The binder covers a largely hydrophobic patch on a DUF2642 domain-containing protein from Bacillales, where a strand near the target's C-terminus runs beside a short helix. The strand offers backbone hydrogen bonds along its edge, with nonpolar side chains on either side.

Target sequence: MTPQLITLVDPYVYEALQSLDEKDVVIETARGTVRGKVKKVKPDHVVVEEKGKDFYVRICQIIWIMPD

Starting sequence of the 93-residue minibinder: GRVRVRINPGGTSAEFEQEDPDKGKQKMWFNYKPIAEEYAEKYSDKEIDKAVDEMIEKMPPKAKKFFKNKEARRKLKKLIRNAVKEYRKKLAQ

Folding the sequences together gives this model.
């Protein structure tokens, strides 16, 4: 049995981002809006690629996510 | 269309879904805990709906269009009001 509560991260936002792997998204964060393709999803952050640049977004800073 | 909101266990996020006759399912995921924390500090209870309206008006066009559906907007306001209430309750112990 693992304490899936977990760690530092809402598992449902993490799972939502995993479901969007390789898809285009818009993510609102505390620091602004990020647009691009979901490249890598880790328990604490997501990497979003736009035009060859990687943007690292901490999941705790995410306000909302929408497929683009 | 009808709007469905699923509040995830743990009290930090929710999924909004609506059917569009032309586009099918449209989804948004909200991590509402940081919104509730900010609004609890900045606003009285009666100011929350206006703050939500202002948040929607700053969204990019596709996200703002999602909330042209009055039911979606009403449900977001209800979600945020409830989340602020719960956060204030936790601060009071």

All structures and binding effects described here come from computation, not measurement. Each candidate is made from and compared with the working design, the best so far, which at first is the starting sequence. Substituted residues always belong to the binder.

Problem: Arg6, in the binder's first strand, only grazes target Tyr12. What is the likely effect of tyrosine in its place?

Solution: Likely a loss in binding, so Arg6 stays. The tyrosine makes no lasting contact with the target, which suggests that merely placing an aromatic ring near target Tyr12 does not secure packing.

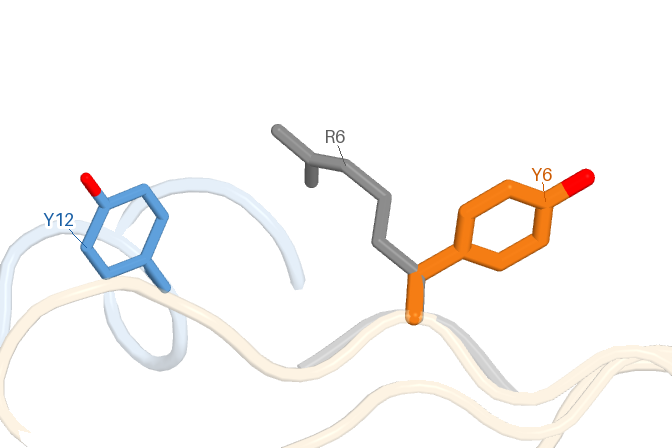
Tyrosine in place of Arg6 is shown with target Tyr12, with the old side chain gray, the new one orange and the target blue. Each close-up shows one of several predicted models, with close polar atoms joined by dashes; the description keeps to bonds found in a majority of the models.

Problem: A candidate has glutamine in place of Arg6, glutamate in place of Lys27 and tyrosine in place of Phe30. Arg6 grazes target Tyr12, Lys27 brushes target Met66 and Pro67, and Phe30 rests on target Trp64. Is this a gain or a loss?

Solution: A large predicted loss. Glu27 meets target Pro67 and Tyr30 covers target Ile63 and Trp64, but binder Trp29 and Lys62 lose their contacts with target Pro67. The added hydroxyl may suit this nonpolar spot poorly, though no substitution is isolated.

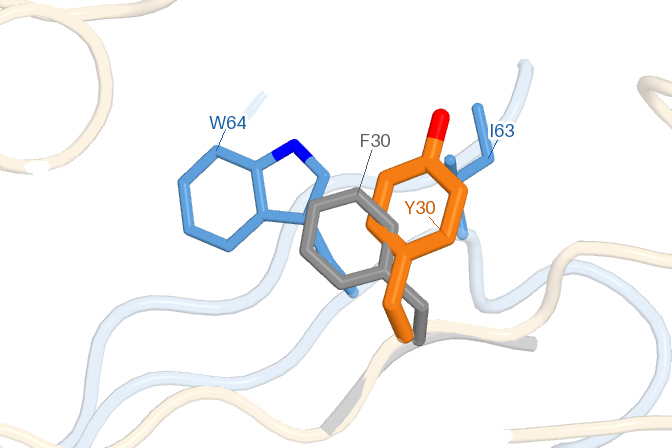
Tyrosine in place of Phe30 is shown with target Ile63 and Trp64.

Problem: Thr12 hydrogen-bonds to target Asp10, and Ala63 sits against target Trp64. Would passing over isoleucine in place of Thr12 with phenylalanine in place of Ala63 mean missing a better binder?

Solution: No, predicted binding falls sharply. No reliable bound arrangement emerges. Isoleucine has no hydroxyl to offer the aspartate, and phenylalanine may be too bulky for alanine's space; either could be responsible.

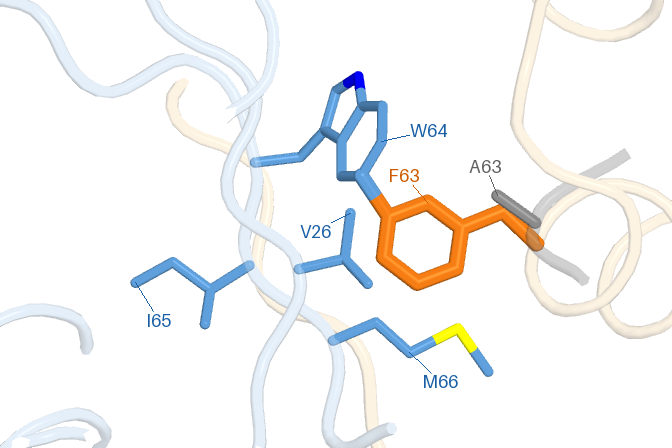
Phenylalanine in place of Ala63 is shown with target Val26, Trp64, Ile65 and Met66.

Problem: Pro9 touches target Tyr12. Trp29 lies against target Ala16, Leu20, Ile65 and Pro67 and pairs backbones with target Ile65, while Asn31 hydrogen-bonds to the target backbone at Ile62 and Ile63. How would lysine in place of Pro9, isoleucine in place of Trp29 and proline in place of Asn31 change the interaction?

Solution: They are predicted to weaken it greatly. The complex cannot be modelled with confidence. Proline lacks a backbone amide hydrogen and plausibly disrupts the strand pairing, while isoleucine offers less surface than tryptophan.

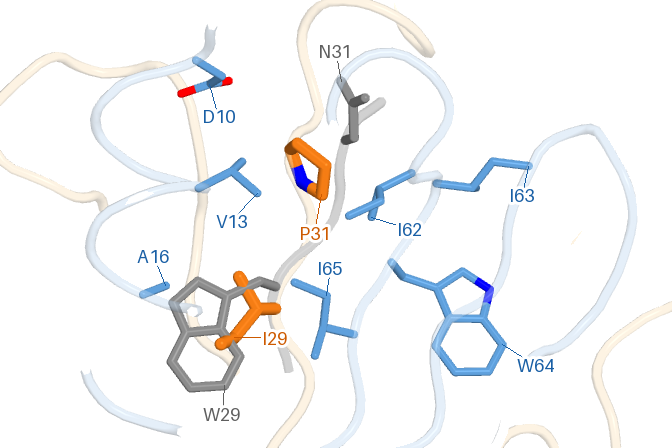
Isoleucine in place of Trp29 and proline in place of Asn31 are shown with target Val13, Ala16 and Ile62 through Ile65.

Problem: Pro9 contacts target Tyr12, while Phe30 and Ala63 both contact target Trp64. Does combining leucine in place of Pro9, histidine in place of Phe30 and tyrosine in place of Ala63 favor binding or disfavor it?

Solution: The prediction strongly disfavors it. The binder finds no convincing placement. Added polarity and bulk around target Trp64 are possible causes, but this candidate cannot separate them.

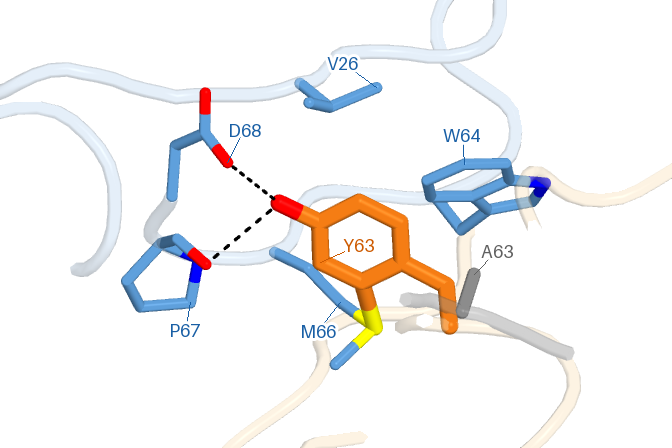
Tyrosine in place of Ala63 is shown with target Val26, Trp64 and Met66 through Asp68.

Problem: What is the likely effect of histidine alone in place of Phe30, the third-strand residue resting on target Trp64?

Solution: Likely a large loss in binding. Again there is no dependable model of the complex, and this time one substitution suffices. Histidine is smaller and more polar than phenylalanine, so target Trp64 appears to prefer a fully hydrophobic ring beside it.

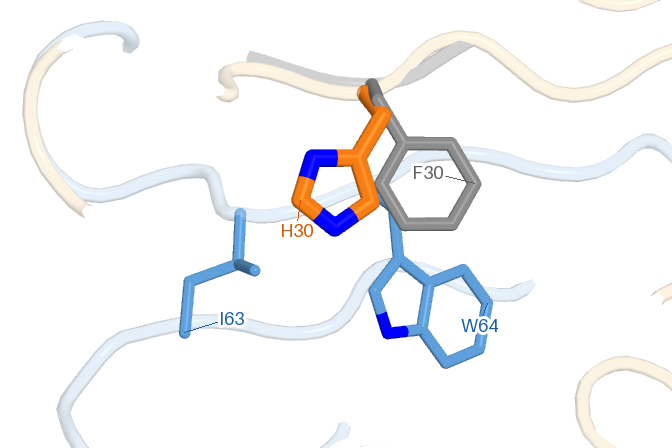
Histidine in place of Phe30 is shown with target Ile63 and Trp64.

Problem: Lys27, on the same strand, lightly touches target Met66 and Pro67. Is leucine in its place a gain or a loss?

Solution: A loss, as computed. Leucine makes the same faint contacts, so it seems to give up a charged, water-friendly side chain without gaining useful packing.

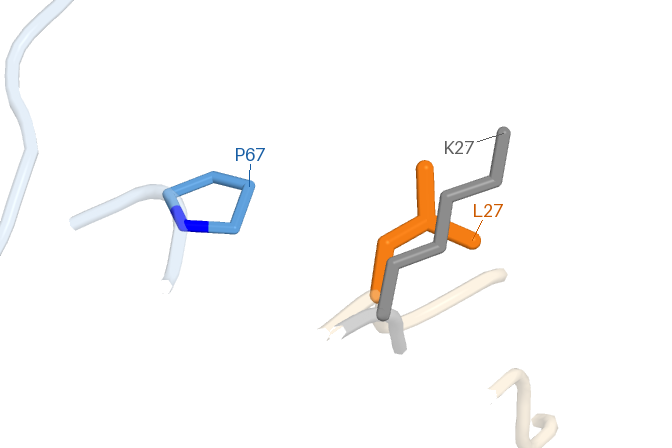
Leucine in place of Lys27 is shown with target Pro67.

Problem: Arg6 skims target Tyr12, and Met28 lies across target Trp64 and Met66. Would skipping isoleucine in place of Arg6 with arginine in place of Met28 mean missing a better binder?

Solution: No, binding is expected to decline steeply. Ile6 has no stable contact, and Arg28 keeps target Met66 but loses Trp64. Binder Lys62 trades its contacts with target Met66 and Pro67 for a salt bridge to target Asp68. Charge in this hydrophobic cluster probably hurts, although Ile6 may contribute.

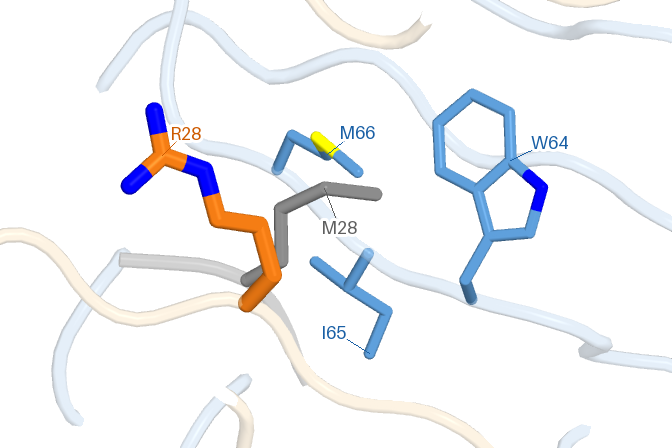
Arginine in place of Met28 is shown with target Trp64, Ile65 and Met66.

Problem: How would phenylalanine in place of Lys27, which only just reaches target Met66 and Pro67, change the interaction?

Solution: It would weaken it, according to the prediction. The ring settles against target Leu20 and Pro67, while binder Trp29 loses its hold on that proline. The new ring may be competing with a neighbor for the same surface.

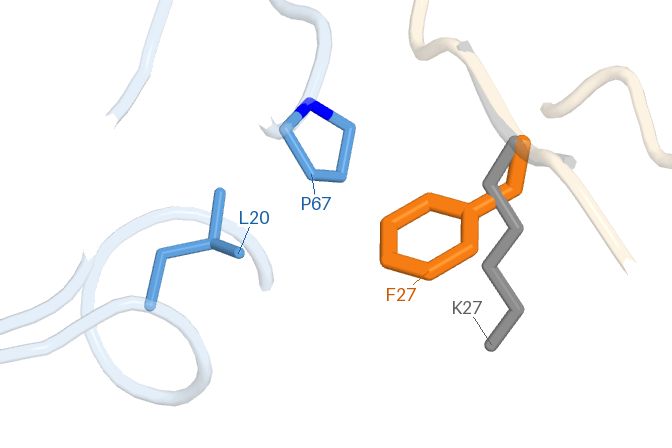
Phenylalanine in place of Lys27 is shown with target Leu20 and Pro67.

Problem: Does tryptophan in place of Lys27, at the fringe of target Met66 and Pro67, favor binding or disfavor it?

Solution: Neither, it seems: predicted binding is about the same, and the working design stands. Trp27 reaches target Ala16, Leu20 and Pro67, while binder Trp29 exchanges target Pro67 for Val13 and Ile62. The broader coverage may just offset the cost of replacing lysine and disturbing Trp29.

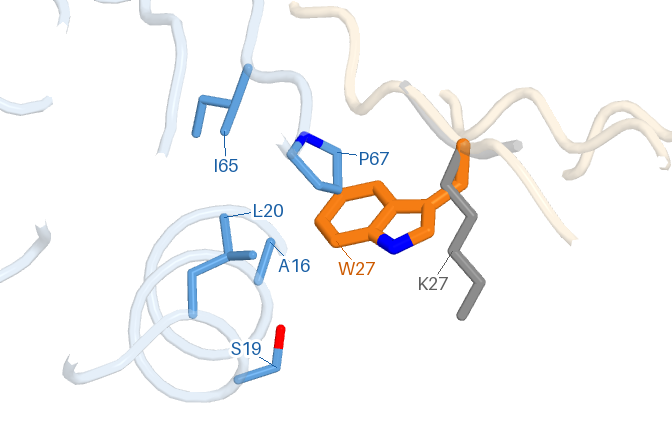
Tryptophan in place of Lys27 is shown with target Ala16, Ser19, Leu20, Ile65 and Pro67.

Problem: What is the likely effect of proline in place of Lys27, given the lysine's glancing contact with target Met66 and Pro67?

Solution: Likely a gain in binding, and this becomes the working design. Pro27 nestles against target Pro67. Since leucine and the aromatic residues bring no gain, hydrophobicity alone is an unlikely explanation; proline's compact shape or restrained backbone may be what helps.

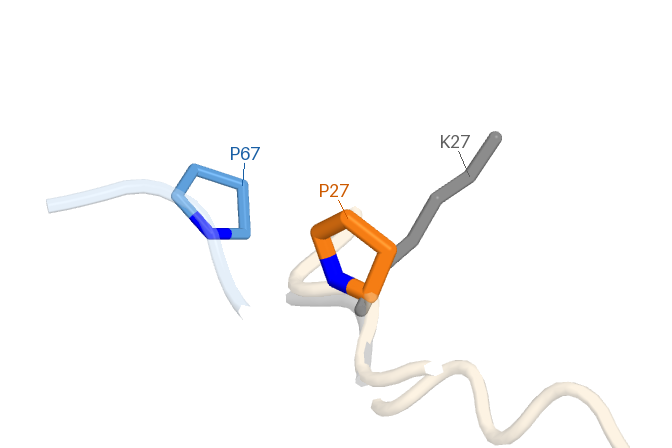
Proline in place of Lys27 is shown with target Pro67.

Problem: Lys23 has no stable target contact, while Trp29 now rests on target Ala16, Leu20 and Ile65. Is asparagine in place of Lys23 with arginine in place of Trp29 a gain or a loss?

Solution: A large computed loss. Asn23 stays clear of the target. Arg29 keeps the backbone bond to target Ile65 but shifts its packing to target Tyr12 and Val13, and binder Ser13 loses its hydrogen bond to target Asp10. Uncovering the hydrophobic patch beneath the tryptophan is a plausible cause.

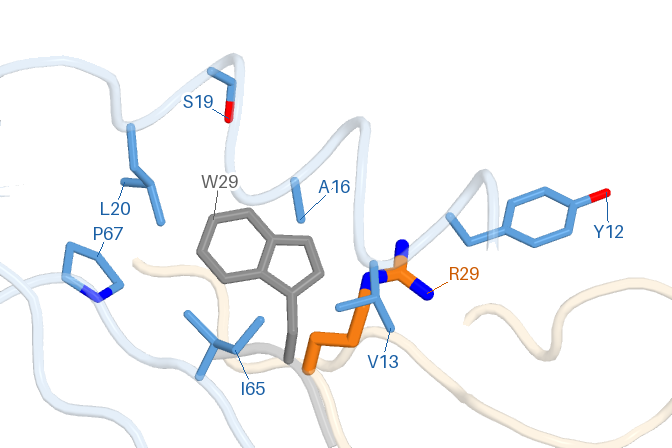
Arginine in place of Trp29 is shown with target Tyr12, Val13, Ala16, Leu20 and Ile65.

Problem: Trp29 covers target Ala16, Leu20 and Ile65, whereas the loop residue Asn69 makes no lasting contact. Would omitting arginine in place of Trp29 with serine in place of Asn69 mean missing a better binder?

Solution: No, modelled binding is far weaker. The binder's placement is too uncertain to read contacts from. Suspicion falls on the recurring arginine, a charged and flexible stand-in for a broad, largely nonpolar ring.

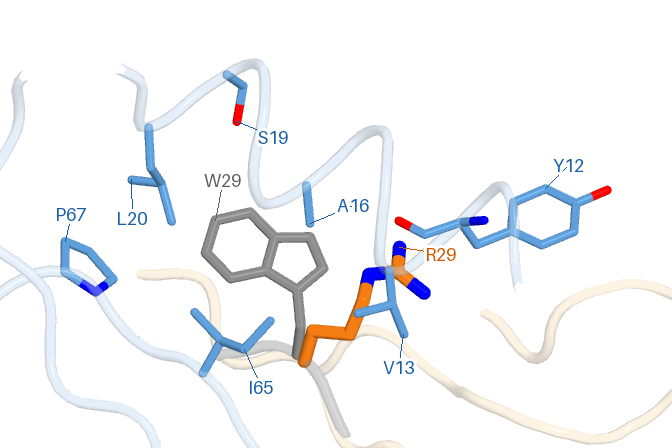
Arginine in place of Trp29 is shown with target Ala16, Ser19, Leu20, Ile65 and Pro67.

Problem: In the binder's loops, Pro9 leans on target Tyr12 and Pro60 on target Trp64. How would tryptophan in place of Pro9 and tyrosine in place of Pro60 change the interaction?

Solution: They are expected to weaken it severely. Trp9 makes no steady contact, although Tyr60 keeps target Trp64 and adds target Val26 and Arg35. Either proline may help shape its loop in a way that extra reach cannot replace.

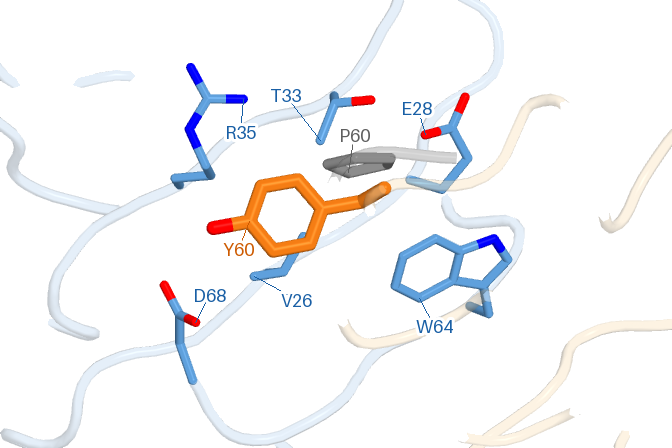
Tyrosine in place of Pro60 is shown with target Val26, Arg35 and Trp64.

Problem: Trp29 covers target Ala16, Leu20 and Ile65; Ile35 touches target Ile63; and Lys62 contacts target Met66, Asp68 and the Pro67 backbone. Do leucine in place of Trp29, tryptophan in place of Ile35 and tyrosine in place of Lys62 favor binding or disfavor it?

Solution: They heavily disfavor it in the prediction. Leu29 meets target Tyr12, Val13, Ala16 and Ile65, Trp35 stays on target Ile63, and Tyr62 touches target Pro67. The whole binder shifts, pulling its Pro27 off target Pro67 and its Pro60 and Ala63 off target Trp64. The combined size changes probably spoil the fit.

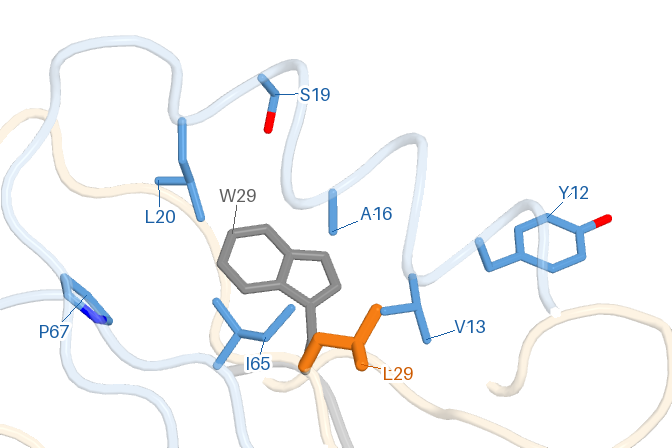
Leucine in place of Trp29 is shown with target Tyr12, Val13, Ala16, Leu20 and Ile65.

Problem: Neither Gln18, in the second strand, nor Asn69, in a loop, steadily touches the target. What is the likely effect of leucine in place of Gln18 with serine in place of Asn69?

Solution: Likely a gain in binding, and both join Pro27 in the working design. Neither new residue engages the target. Binder Ser13 adds a backbone hydrogen bond to target Asp10, binder Asn31 moves its packing from target Ile63 to Val13, and binder Lys62 leaves target Met66. These changes do not clearly explain the gain, which may be indirect.

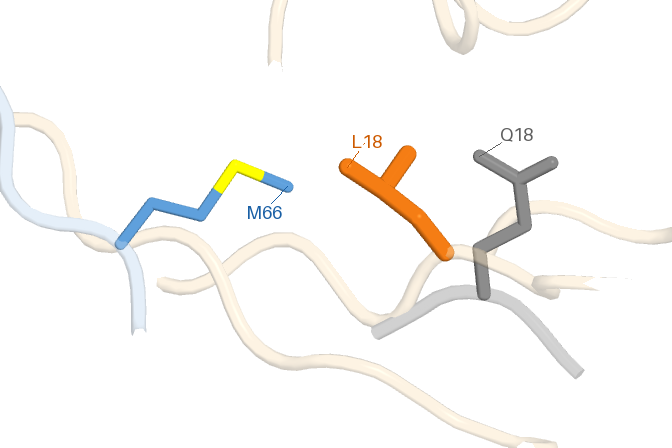
Leucine in place of Gln18 is shown with target Met66.

Problem: Trp29 still covers target Ala16, Leu20 and Ile65, while Lys90, in the last helix, has no stable contact. Is arginine in place of both Trp29 and Lys90 a gain or a loss?

Solution: A predicted loss, so neither is kept. Arg90 stays off the target. Arg29 retains the backbone bond and touches target Tyr12, Val13 and Ala16, but no longer packs against target Leu20 or Ile65. Binder Pro9 also loses target Tyr12. Arginine again seems unable to supply tryptophan's hydrophobic coverage.

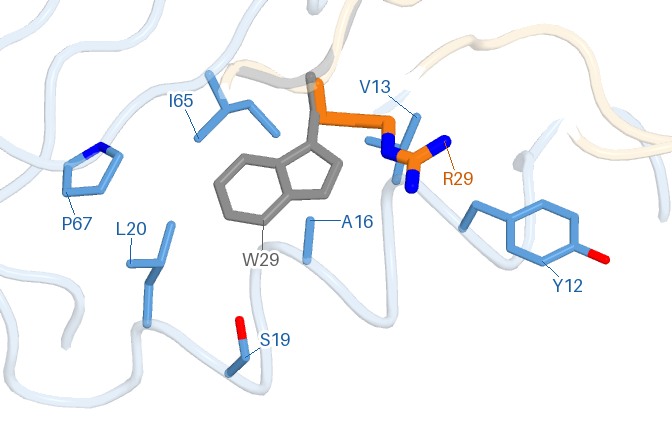
Arginine in place of Trp29 is shown with target Tyr12, Val13, Ala16, Leu20 and Ile65.

Problem: In the binder's first helix, Tyr32 and Glu38 lack steady contacts, and Pro34 grazes target Cys60 and Ile62. Would passing over phenylalanine in place of Tyr32, alanine in place of Pro34 and asparagine in place of Glu38 mean missing a better binder?

Solution: Yes, this candidate is predicted to bind better and becomes the working design. Phe32 has no steady contact, Ala34 brushes target Cys60, Ile62 and Ile63, and Asn38 skims target Ala30. Binder Met55 now reaches target Ile63 and Trp64, and binder Pro60 reaches target Met66. Binder Ser13 and Lys62 lose polar links to target Asp10 and Asp68, respectively. A subtle helix adjustment may improve hydrophobic packing, but no single substitution can take the credit.

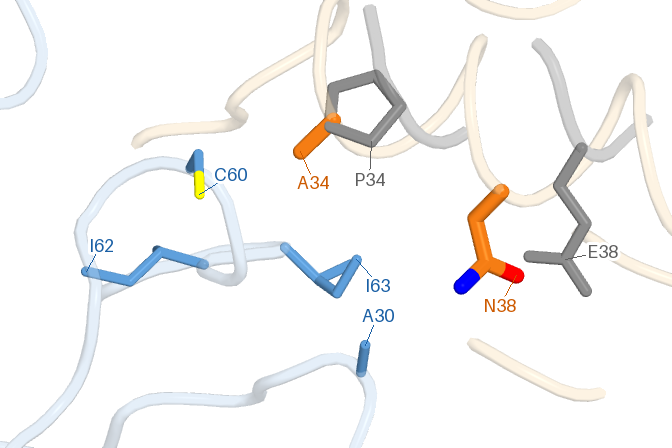
Alanine in place of Pro34 and asparagine in place of Glu38 are shown with target Ala30, Cys60, Ile62 and Ile63.

This last working design is the best overall. It carries Leu18, Pro27, Phe32, Ala34, Asn38 and Ser69, has a confidently modelled interface, and is predicted to bind far better than the start.

Final sequence: GRVRVRINPGGTSAEFELEDPDKGKQPMWFNFKAIAENYAEKYSDKEIDKAVDEMIEKMPPKAKKFFKSKEARRKLKKLIRNAVKEYRKKLAQ

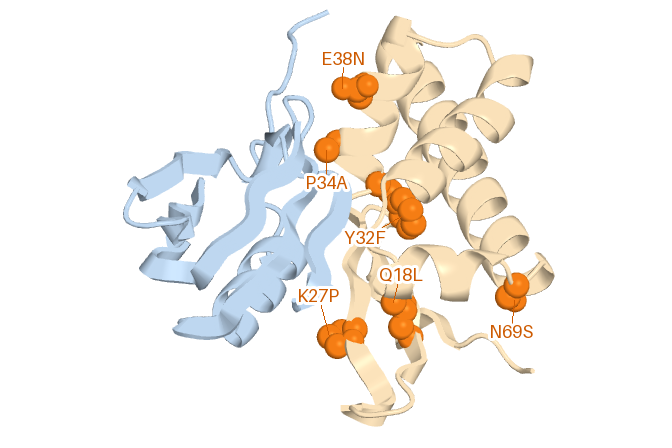
The final complex is shown with the target pale blue, the binder pale orange and the side chains that differ from the start as orange spheres.

The predictions favor a binder whose third strand pairs with the target's strand, through backbone bonds from binder Trp29 to target Ile65 and from binder Asn31 to target Ile63. On one face, they favor tryptophan at binder position 29, covering target Ala16, Leu20 and Ile65. On the other, they favor nonpolar side chains around target Trp64 and Met66: binder Met28, Phe30, Met55, Met59, Pro60 and a small Ala63. Of these, only Phe30 is tested alone. At the margins, they favor proline at binder position 27 and retain binder Pro9 against target Tyr12 and binder Thr12 at target Asp10. Substitutions with little direct contact can also help.

The same predictions argue against arginine at binder positions 28 and 29, more polar rings at 30, proline at 31, and bulky aromatics at 9, 60 and 63, though most of that evidence comes from combined substitutions. They favor preserving the strand pairing and its close hydrophobic fit over enlarging side chains simply to touch more of the target.